# Nanobody design against a DUF1850 domain-containing protein

The target was a DUF1850 domain-containing protein from Hyphomicrobiales.

Target sequence: MEFCLLAAGATVRLGTMALTLAWTHSIEKIRWEEDYRATPAGVVLLEDRIQGTGAGMEPPSDAKFDGKWWRYNPHVAPLPQVILRRSGMTVGDWQVCIGGANGQTCKPMGDYLPDPKADPVTLTTCP

Starting nanobody, numbered sequentially: QVQLVESGGGLAQAGGSLRLSCAASGRTFSDYIMAWFRQPPGKEREFVAAGYFLIDFKYYADSVKGRFTISRDNAKNTVYLQMNSLKPEDTAVYYCAAQDLGPFSSPGDYDYWGQGTQVTVSS

This is the structural model for those sequences.
């Protein structure tokens, strides 16, 4: 089971069942990361990480701080899809991080798309 | 299609409280980011609070943290803004907004908006 990106009528197979989405919050310029897994039941959110010191932030009550990141392991049902908006992003594109034998490689989402500007982009399991 | 309807605005005295409601219809909001913005008289619309309720994450503007609380009632598909220790500076039209997953700090990040509800705080 692998991930696909759907955008502007195109389907892009990512060749992985695990990826991290990363982006930057526009006001505080803090990095946000979410780990996803492709499963027969859908897209599973495994872990959420939010970089920051907690100013203005109210993380989940069971989140843990490691000195740089708040980490939370949500227990949510598999999602049929995740719809990702690219409009309004003032500090950068979504980054798609995919692991290999030597760790993750992160690239802008536009690098994966035939139309690099397509909006929205749907993350889903491939048919 | 998502529709948002605010309620709960009105007059309050400084130091008082109000609770705003935003009833949503259409899609389930478990995968949305919900936010409150406000527009003070003669000023631009400004961010108040946001919730990414799938993971129970909340974020507040500096001017309201400690006084305002965003929350959600999943059974009613309704988001609330509890406003305590109100100040005259909180006088504004308050707007509920929603988006699919994305950045959440700017008005341009949001696809769905309510009509607004007036909050007036007298000294």
């Amino acid at each position: 089971m692998e991930f696909c990106l759907l955008a502007a009528g195109a389907t892009v197979r990512l060749g992985t069942m695990a990826l991290t989405l990363a982006w930057t919050h526009s006001i505080e310029k803090i990095r946000w990361e979410e780990d996803y897994r492709a499963t027969p039941a859908g897209v599973v959110l495994l872990e959420d990480r939010i970089q920051g010191t907690g100013a203005g932030m109210e993380p989940p009550s069971d989140a843990k701080f490691d000195g740089k990141w708040w980490r939370y392991n949500p227990h949510v049902a598999p999602l049929p899809q995740v719809i990702l908006r690219r409009s309004g992003m003032t500090v950068g594109d979504w980054q798609v991080c995919i692991g290999g034998a030597n760790g993750q490689t992160c690239k802008p989402m536009g690098d994966y798309l035939p139309d690099p500007k397509a909006d929205p982009v749907t993350l889903t399991t491939c048919p | 299609q998502v529709q948002l309807v605010e309620s709960g605005g009105g007059l309050a005295q400084a130091g008082g409280s109000l609770r705003l409601s935003c009833a949503a219809s259409g899609r389930t909001f478990s995968d949305y980011i919900m936010a409150w913005f406000r527009q003070p008289p003669g000023k631009e619309r400004e961010f108040v609070a946001a919730g990414y309720f799938l993971i129970d994450f909340k974020y507040y503007a500096d001017s309201v943290k400690g006084r305002f609380t965003i929350s959600r009632d999943n059974a009613k598909n309704t988001v609330y803004l509890q406003m305590n220790s109100l100040k005259p500076e909180d006088t504004a039209v308050y707007y509920c907004a929603a988006q699919d997953l994305g950045p959440f700090s700017s008005p341009g990040d949001y696809d769905y908006w309510g009509q607004g509800t007036q909050v007036t705080v007298s000294s």

All structures and shifts in binding described here came from computation, not experiment.

## Positions 55 and 59 in CDR2

The replacement Y59V sharply decreased predicted affinity relative to the starting nanobody, which served as the reference. Binder Tyr59 had rested against target His25, Glu28, Gly56 and Met57 and hydrogen-bonded to Glu28. The new design could not be placed reliably, but valine probably lacked both the reach and the hydroxyl for this site.

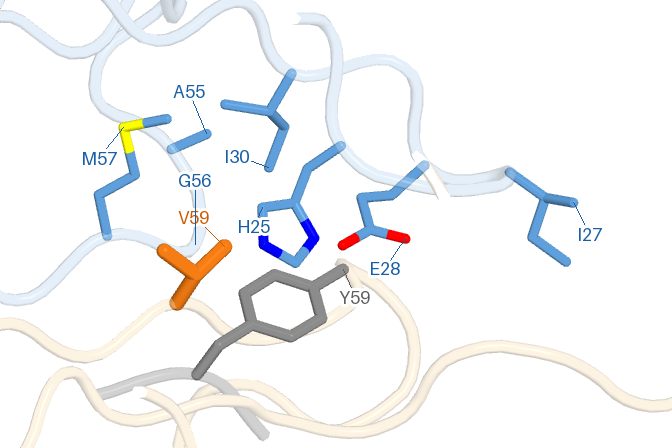
Y59V near target His25, Glu28 and Met57, with the old side chain gray, the new one orange and target residues blue. Throughout, dashed lines are the polar contacts of just the one model drawn; the text follows the consensus of the predictions, so the two can differ.

Pairing I55N with Y59M also caused a large decrease in predicted affinity. Binder Ile55 had nestled among target Trp32, Asp48, Tyr72 and Pro74. Asparagine brought a polar amide to this largely hydrophobic patch, while methionine removed the hydroxyl that bonded to target Glu28. No trustworthy pose emerged, and either replacement could have been responsible.

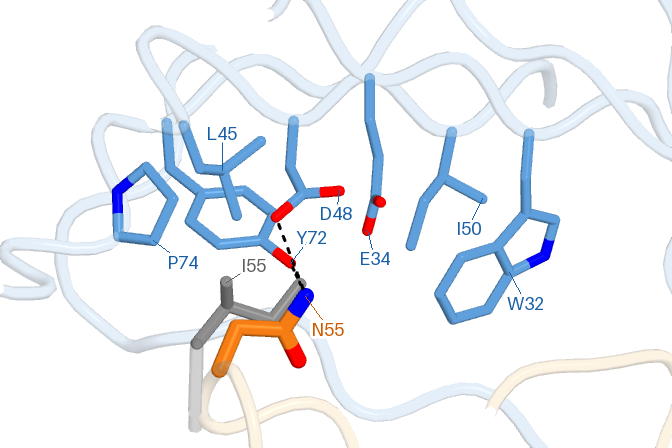
I55N with target Trp32, Asp48, Tyr72 and Pro74.

With I55L and the CDR3 replacement S106I, predicted affinity decreased. Binder Ser106 had only grazed target Ser26, so it had little to lose. Leucine may have fitted the Ile55 site poorly, or the bulk at 106 may have interfered, but the binding geometry was too uncertain to tell.

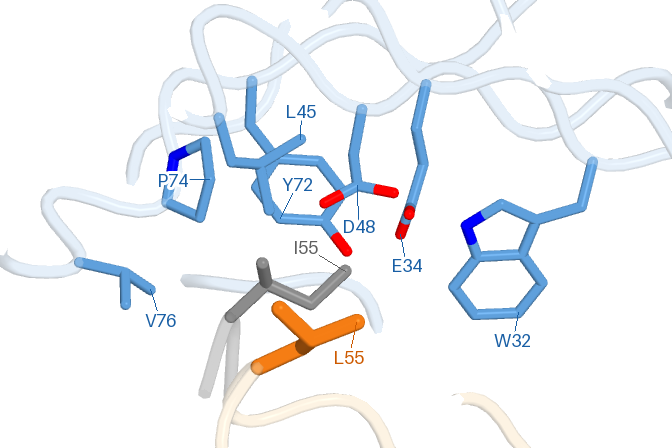
I55L among target Trp32, Leu45, Tyr72 and Pro74.

## Around target Glu34 and Asp62

The CDR3 replacements D100F and L101Y increased predicted affinity, and this design became the reference. Binder Asp100 had touched target Ile83, whereas Phe100 also reached Arg85 and Pro120. Binder Leu101 had lain against target Leu84 and Trp94. Tyr101 kept the Trp94 contact and a backbone bond with Arg85, added backbone pairing with Ile83, and hydrogen-bonded to Glu34, while binder Tyr52 let go of Glu34 and Trp32. The rings plausibly covered this surface better, though their contributions were not separated.

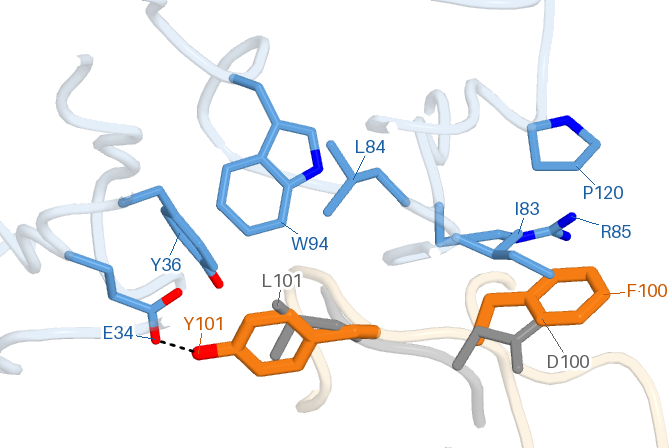
D100F and L101Y with target Glu34, Ile83, Arg85, Trp94 and Pro120.

D56R, in CDR2, increased predicted affinity and was carried forward. Binder Asp56 had scarcely reached target Pro60. Arginine lay against that proline, formed a salt bridge with target Asp62 and hydrogen-bonded to the backbone of Asn73 and Pro74. A long, positive side chain apparently suited these loops, which offered both a carboxylate and backbone carbonyls.

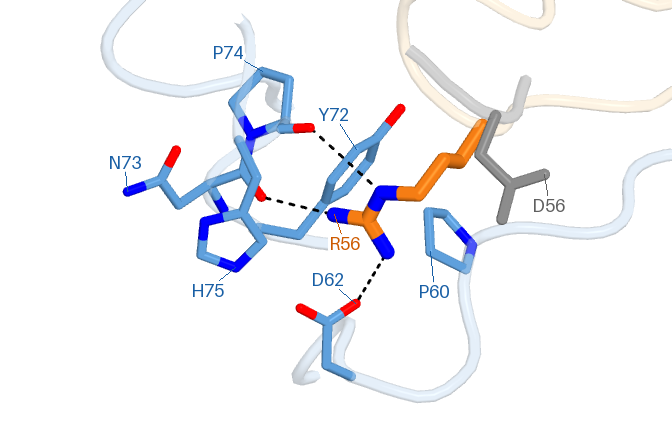
D56R beside target Pro60, Asp62, Asn73 and Pro74.

When Y52R in CDR2 was combined with Q99N in CDR3, predicted affinity increased, giving a new reference. Neither old residue had held a steady contact. Binder Arg52 now formed a salt bridge with target Glu34, and Asn99 leaned on target Arg85. Binder Tyr101 and Ser105 also gained hydrogen bonds to target Trp23 and His25, respectively. Charge pairing was a likely contributor, although this design alone could not apportion the gain.

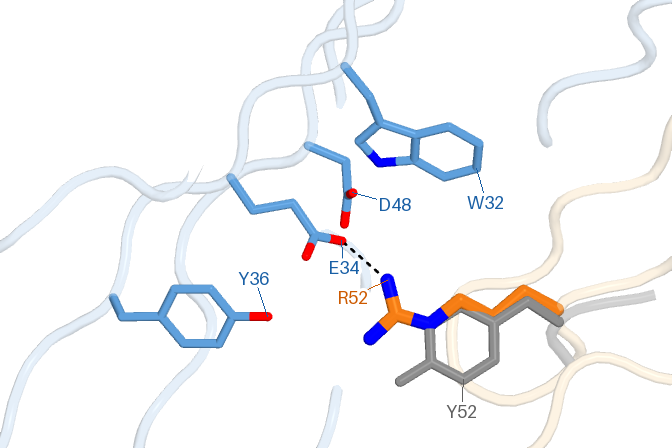
Y52R with target Trp32, Glu34, Tyr36 and Asp48.

## The C-terminal side of CDR3

D109G left predicted affinity about the same and was not kept. Binder residue 109 hydrogen-bonded to target Arg85 through its backbone, which glycine did just as aspartate had. The acidic side chain therefore seemed dispensable, even near an arginine.

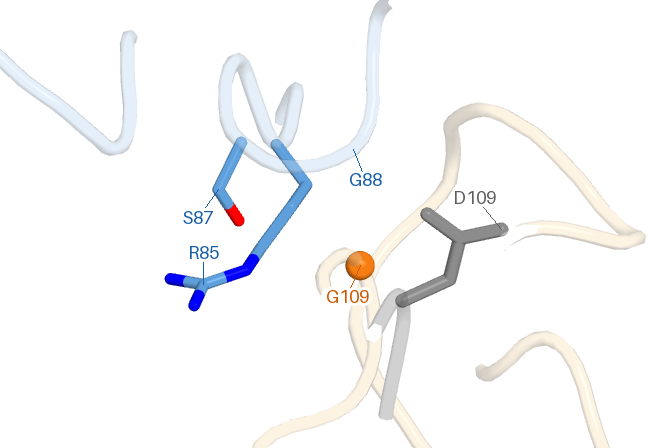
D109G near target Arg85, Ser87 and Gly88.

After S105M, predicted affinity was essentially unchanged, and the reference stood. Binder Ser105 had hydrogen-bonded to target His25, whereas methionine lay along His25 and Glu28. The added surface contact may have roughly repaid the lost polar bond.

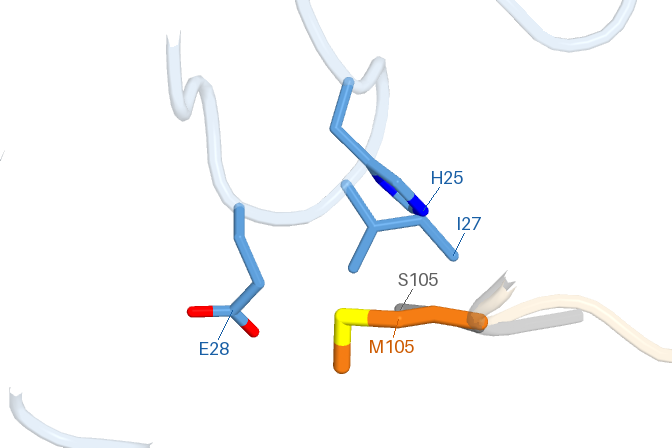
S105M alongside target His25, Ile27 and Glu28.

## Around target Trp23 and Trp94

I55V together with Y101I decreased predicted affinity. In CDR2, the shorter valine retained target Pro74 and the backbone bond to Tyr72 but no longer reached Trp32 or Asp48. In CDR3, isoleucine made hydrophobic contact with target Val82, Leu84 and Trp94 and preserved backbone pairing with Arg85, but gave up tyrosine's hydrogen bonds to Trp23, Trp32 and Glu34. Losses at either position could have explained the decrease.

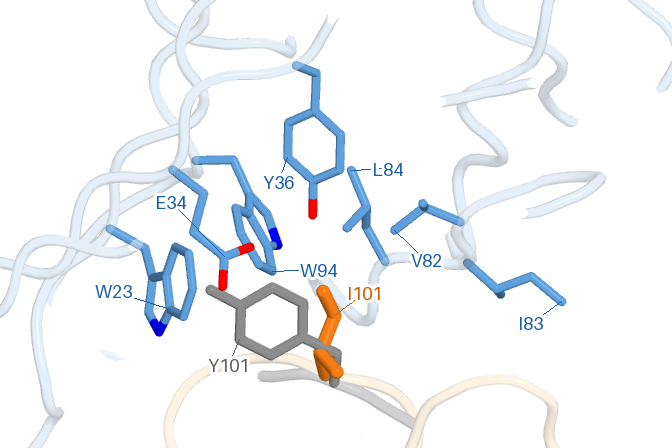
Y101I amid target Trp23, Glu34, Val82, Leu84 and Trp94.

A design carrying G102H and P103M showed decreased predicted affinity. Histidine pressed against target Trp23 and Trp94, which binder Gly102 had only brushed. Binder Pro103, however, had fitted against target Trp23, Gly88 and Met89 with a backbone bond to Arg85, and methionine touched His25 instead. Binder Tyr101 also lost its hydrogen bonds to target Trp23 and Glu34. The glycine and proline may have set a turn that positioned their neighbours.

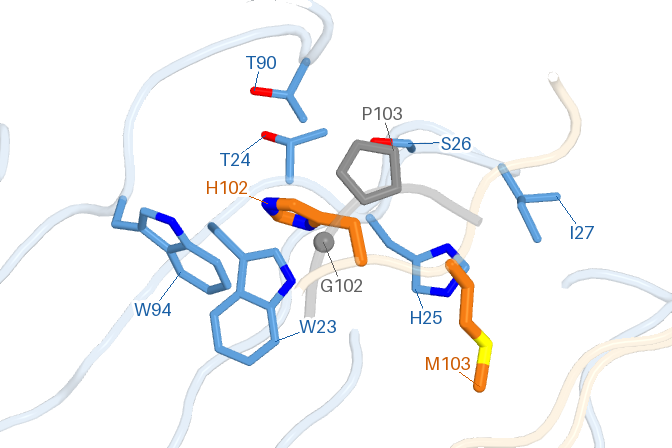
G102H and P103M near target Trp23, His25 and Trp94, with the old binder overlaid on the new pose.

With F100L and F104H, predicted affinity decreased. Binder Leu100 still touched target Ile83 but lost Pro120 and the backbone bond to Arg85. Binder Phe104 had sat among the rings of target Trp23, His25 and Trp32, whereas the more polar histidine merely skimmed Val91. Binder Tyr59 also parted from target Glu28. One or both CDR3 sites seemed to prefer a large, nonpolar ring.

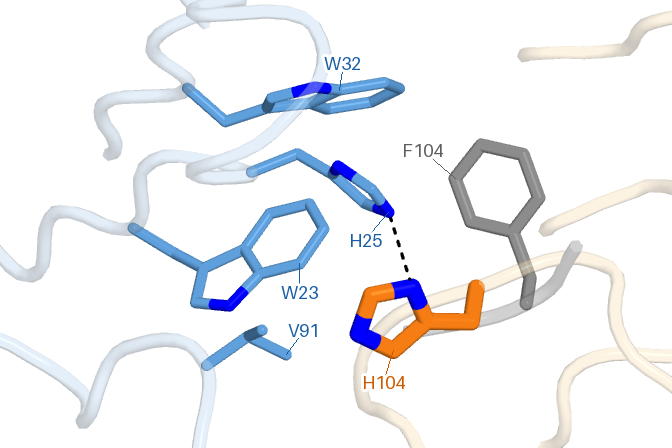
F104H with target Trp23, His25, Trp32 and Val91.

## Positions 52 and 56 in CDR2

R56D plus F104L brought a steep decrease in predicted affinity. Restoring aspartate removed the salt bridge to target Asp62 and the bonds to the Asn73 and Pro74 backbone, and put a negative charge near Glu58. In CDR3, leucine left the aromatic cluster for faint contact with target Arg85 and Ser87. Weakening both loops at once probably accounted for the size of the drop.

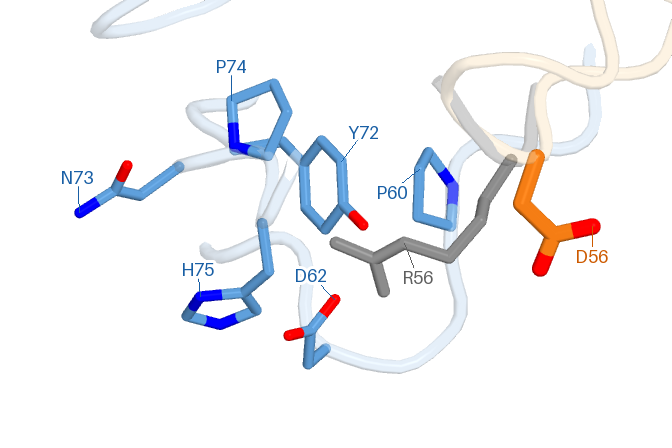
R56D near target Pro60, Asp62, Asn73 and Pro74.

R52S on its own decreased predicted affinity. Serine made no lasting contact where arginine had paired with target Glu34, and binder Tyr101 lost its hydrogen bond to target Trp23 and its contact with Leu84. Since binder Asn99 was still present, this supported a contribution from Arg52 itself, probably through its charge and reach.

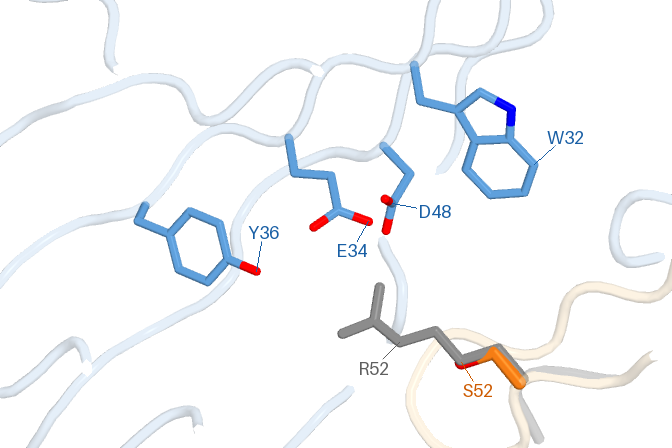
R52S beside target Trp32, Glu34 and Asp48.

Combining R56G with N99Q decreased predicted affinity. Glycine had no side chain to reach target Asp62, Asn73 or Pro74, and neighbouring binder Ile55 lost its backbone bond to target Tyr72. In CDR3, Gln99 hardly met target Arg85, against which asparagine had rested. The result fitted a preference for arginine at 56, though position 99 may have shared in it.

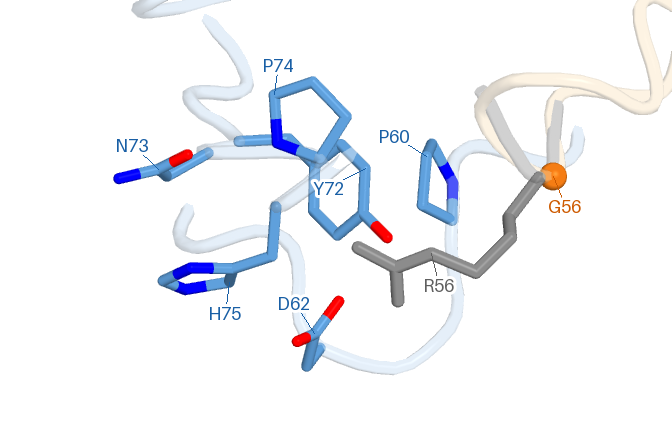
R56G with target Asp62, Tyr72, Asn73 and Pro74.

## Around target His25 and Trp32

The CDR3 pair F100Q and P103E led to a decrease in predicted affinity. Glutamine kept target Ile83 but lost Pro120 and the backbone bond to Arg85. Glutamate abandoned proline's site by target Trp23, Gly88 and Met89 to touch His25 and hydrogen-bond to Ser26. As in the other design lacking Pro103, binder Asn99 and Tyr101 lost contacts too, suggesting that the new polar bonds did not compensate for a disturbed loop.

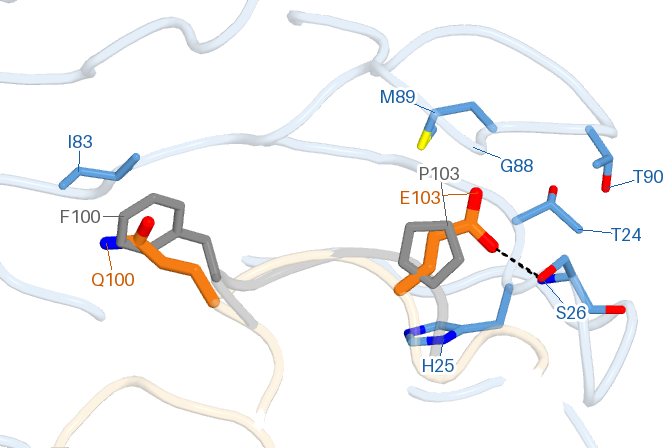
F100Q and P103E with target His25, Ser26, Ile83 and Met89.

S105W made little difference to predicted affinity and was not retained. Tryptophan hydrogen-bonded to target His25, as serine had, and also lay against Trp23 and His25. Meanwhile, binder Phe104 lost contact with target His25, binder Tyr101 its bond to Trp23, and binder Tyr59 its packing against Glu28. The large ring seemed to gain its contacts at its neighbours' expense.

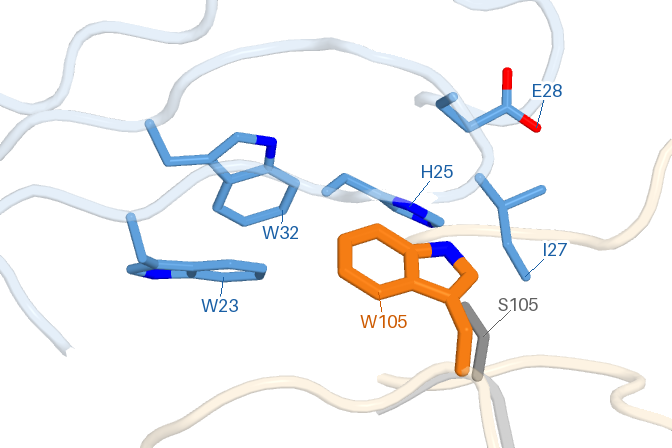
S105W among target Trp23, His25, Glu28 and Trp32.

With F57Y in CDR2 and S106R in CDR3, predicted affinity stayed about level, and the reference was kept. Tyrosine covered target Trp32, Ile50 and Met57 just as phenylalanine had, so the ring appeared to matter more than the hydroxyl. Arginine settled against target Ile27, which serine had only grazed, without evident benefit.

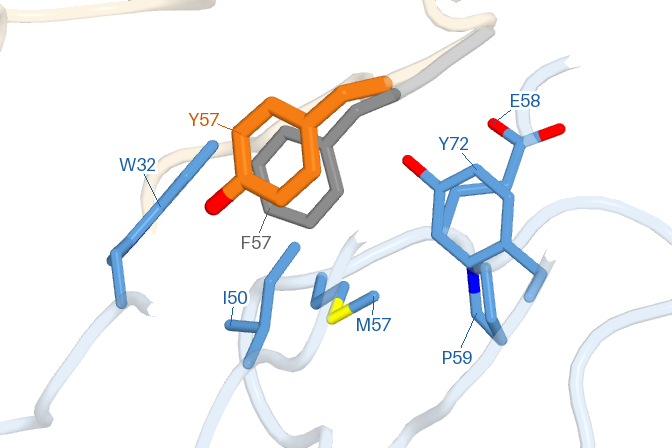
F57Y next to target Trp32, Ile50 and Met57.

## The whole interface

The best design carried Y52R, D56R, Q99N, D100F and L101Y, which together greatly increased predicted affinity over the start. Its interface was modelled with confidence.

Final sequence: QVQLVESGGGLAQAGGSLRLSCAASGRTFSDYIMAWFRQPPGKEREFVAAGRFLIRFKYYADSVKGRFTISRDNAKNTVYLQMNSLKPEDTAVYYCAANFYGPFSSPGDYDYWGQGTQVTVSS

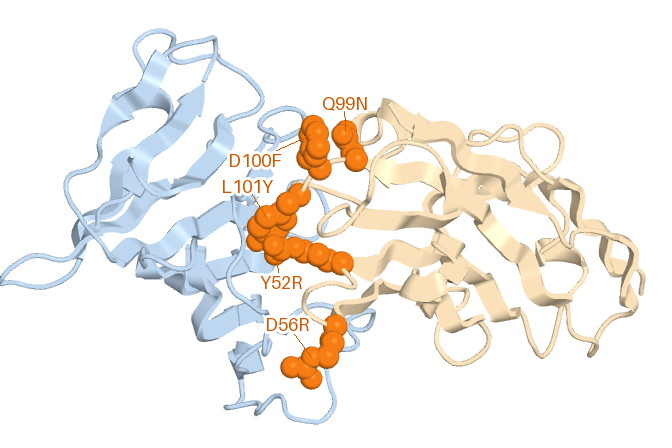
The final complex, with the target pale blue, the binder pale orange and side chains that differ from the start as orange spheres.

In CDR2, the predictions favored arginines at 52 and 56, facing target Glu34 and Asp62, and tyrosine at 59, bonding to target Glu28. Each preference was backed by a single replacement. Between them, Ile55 and an aromatic ring at 57 covered the patch around target Trp32, while binder Lys58 and Tyr60 paired backbone to backbone with target Glu58 and Gly56.

In CDR3, they favored Phe100 against target Ile83 and Pro120, Tyr101 with both ring contacts and hydrogen bonds near target Trp23 and Glu34, an intact Gly102 and Pro103, and Phe104 in the target's aromatic cluster. These preferences came from paired replacements and were individually less certain, as was the value of Asn99. Binder positions 105 and 109 tolerated the alternatives tried, without gain.

The predictions argued against short or acidic side chains in place of the arginines, smaller residues in place of the interface rings, and new contacts that came at the cost of the existing fit of CDR3.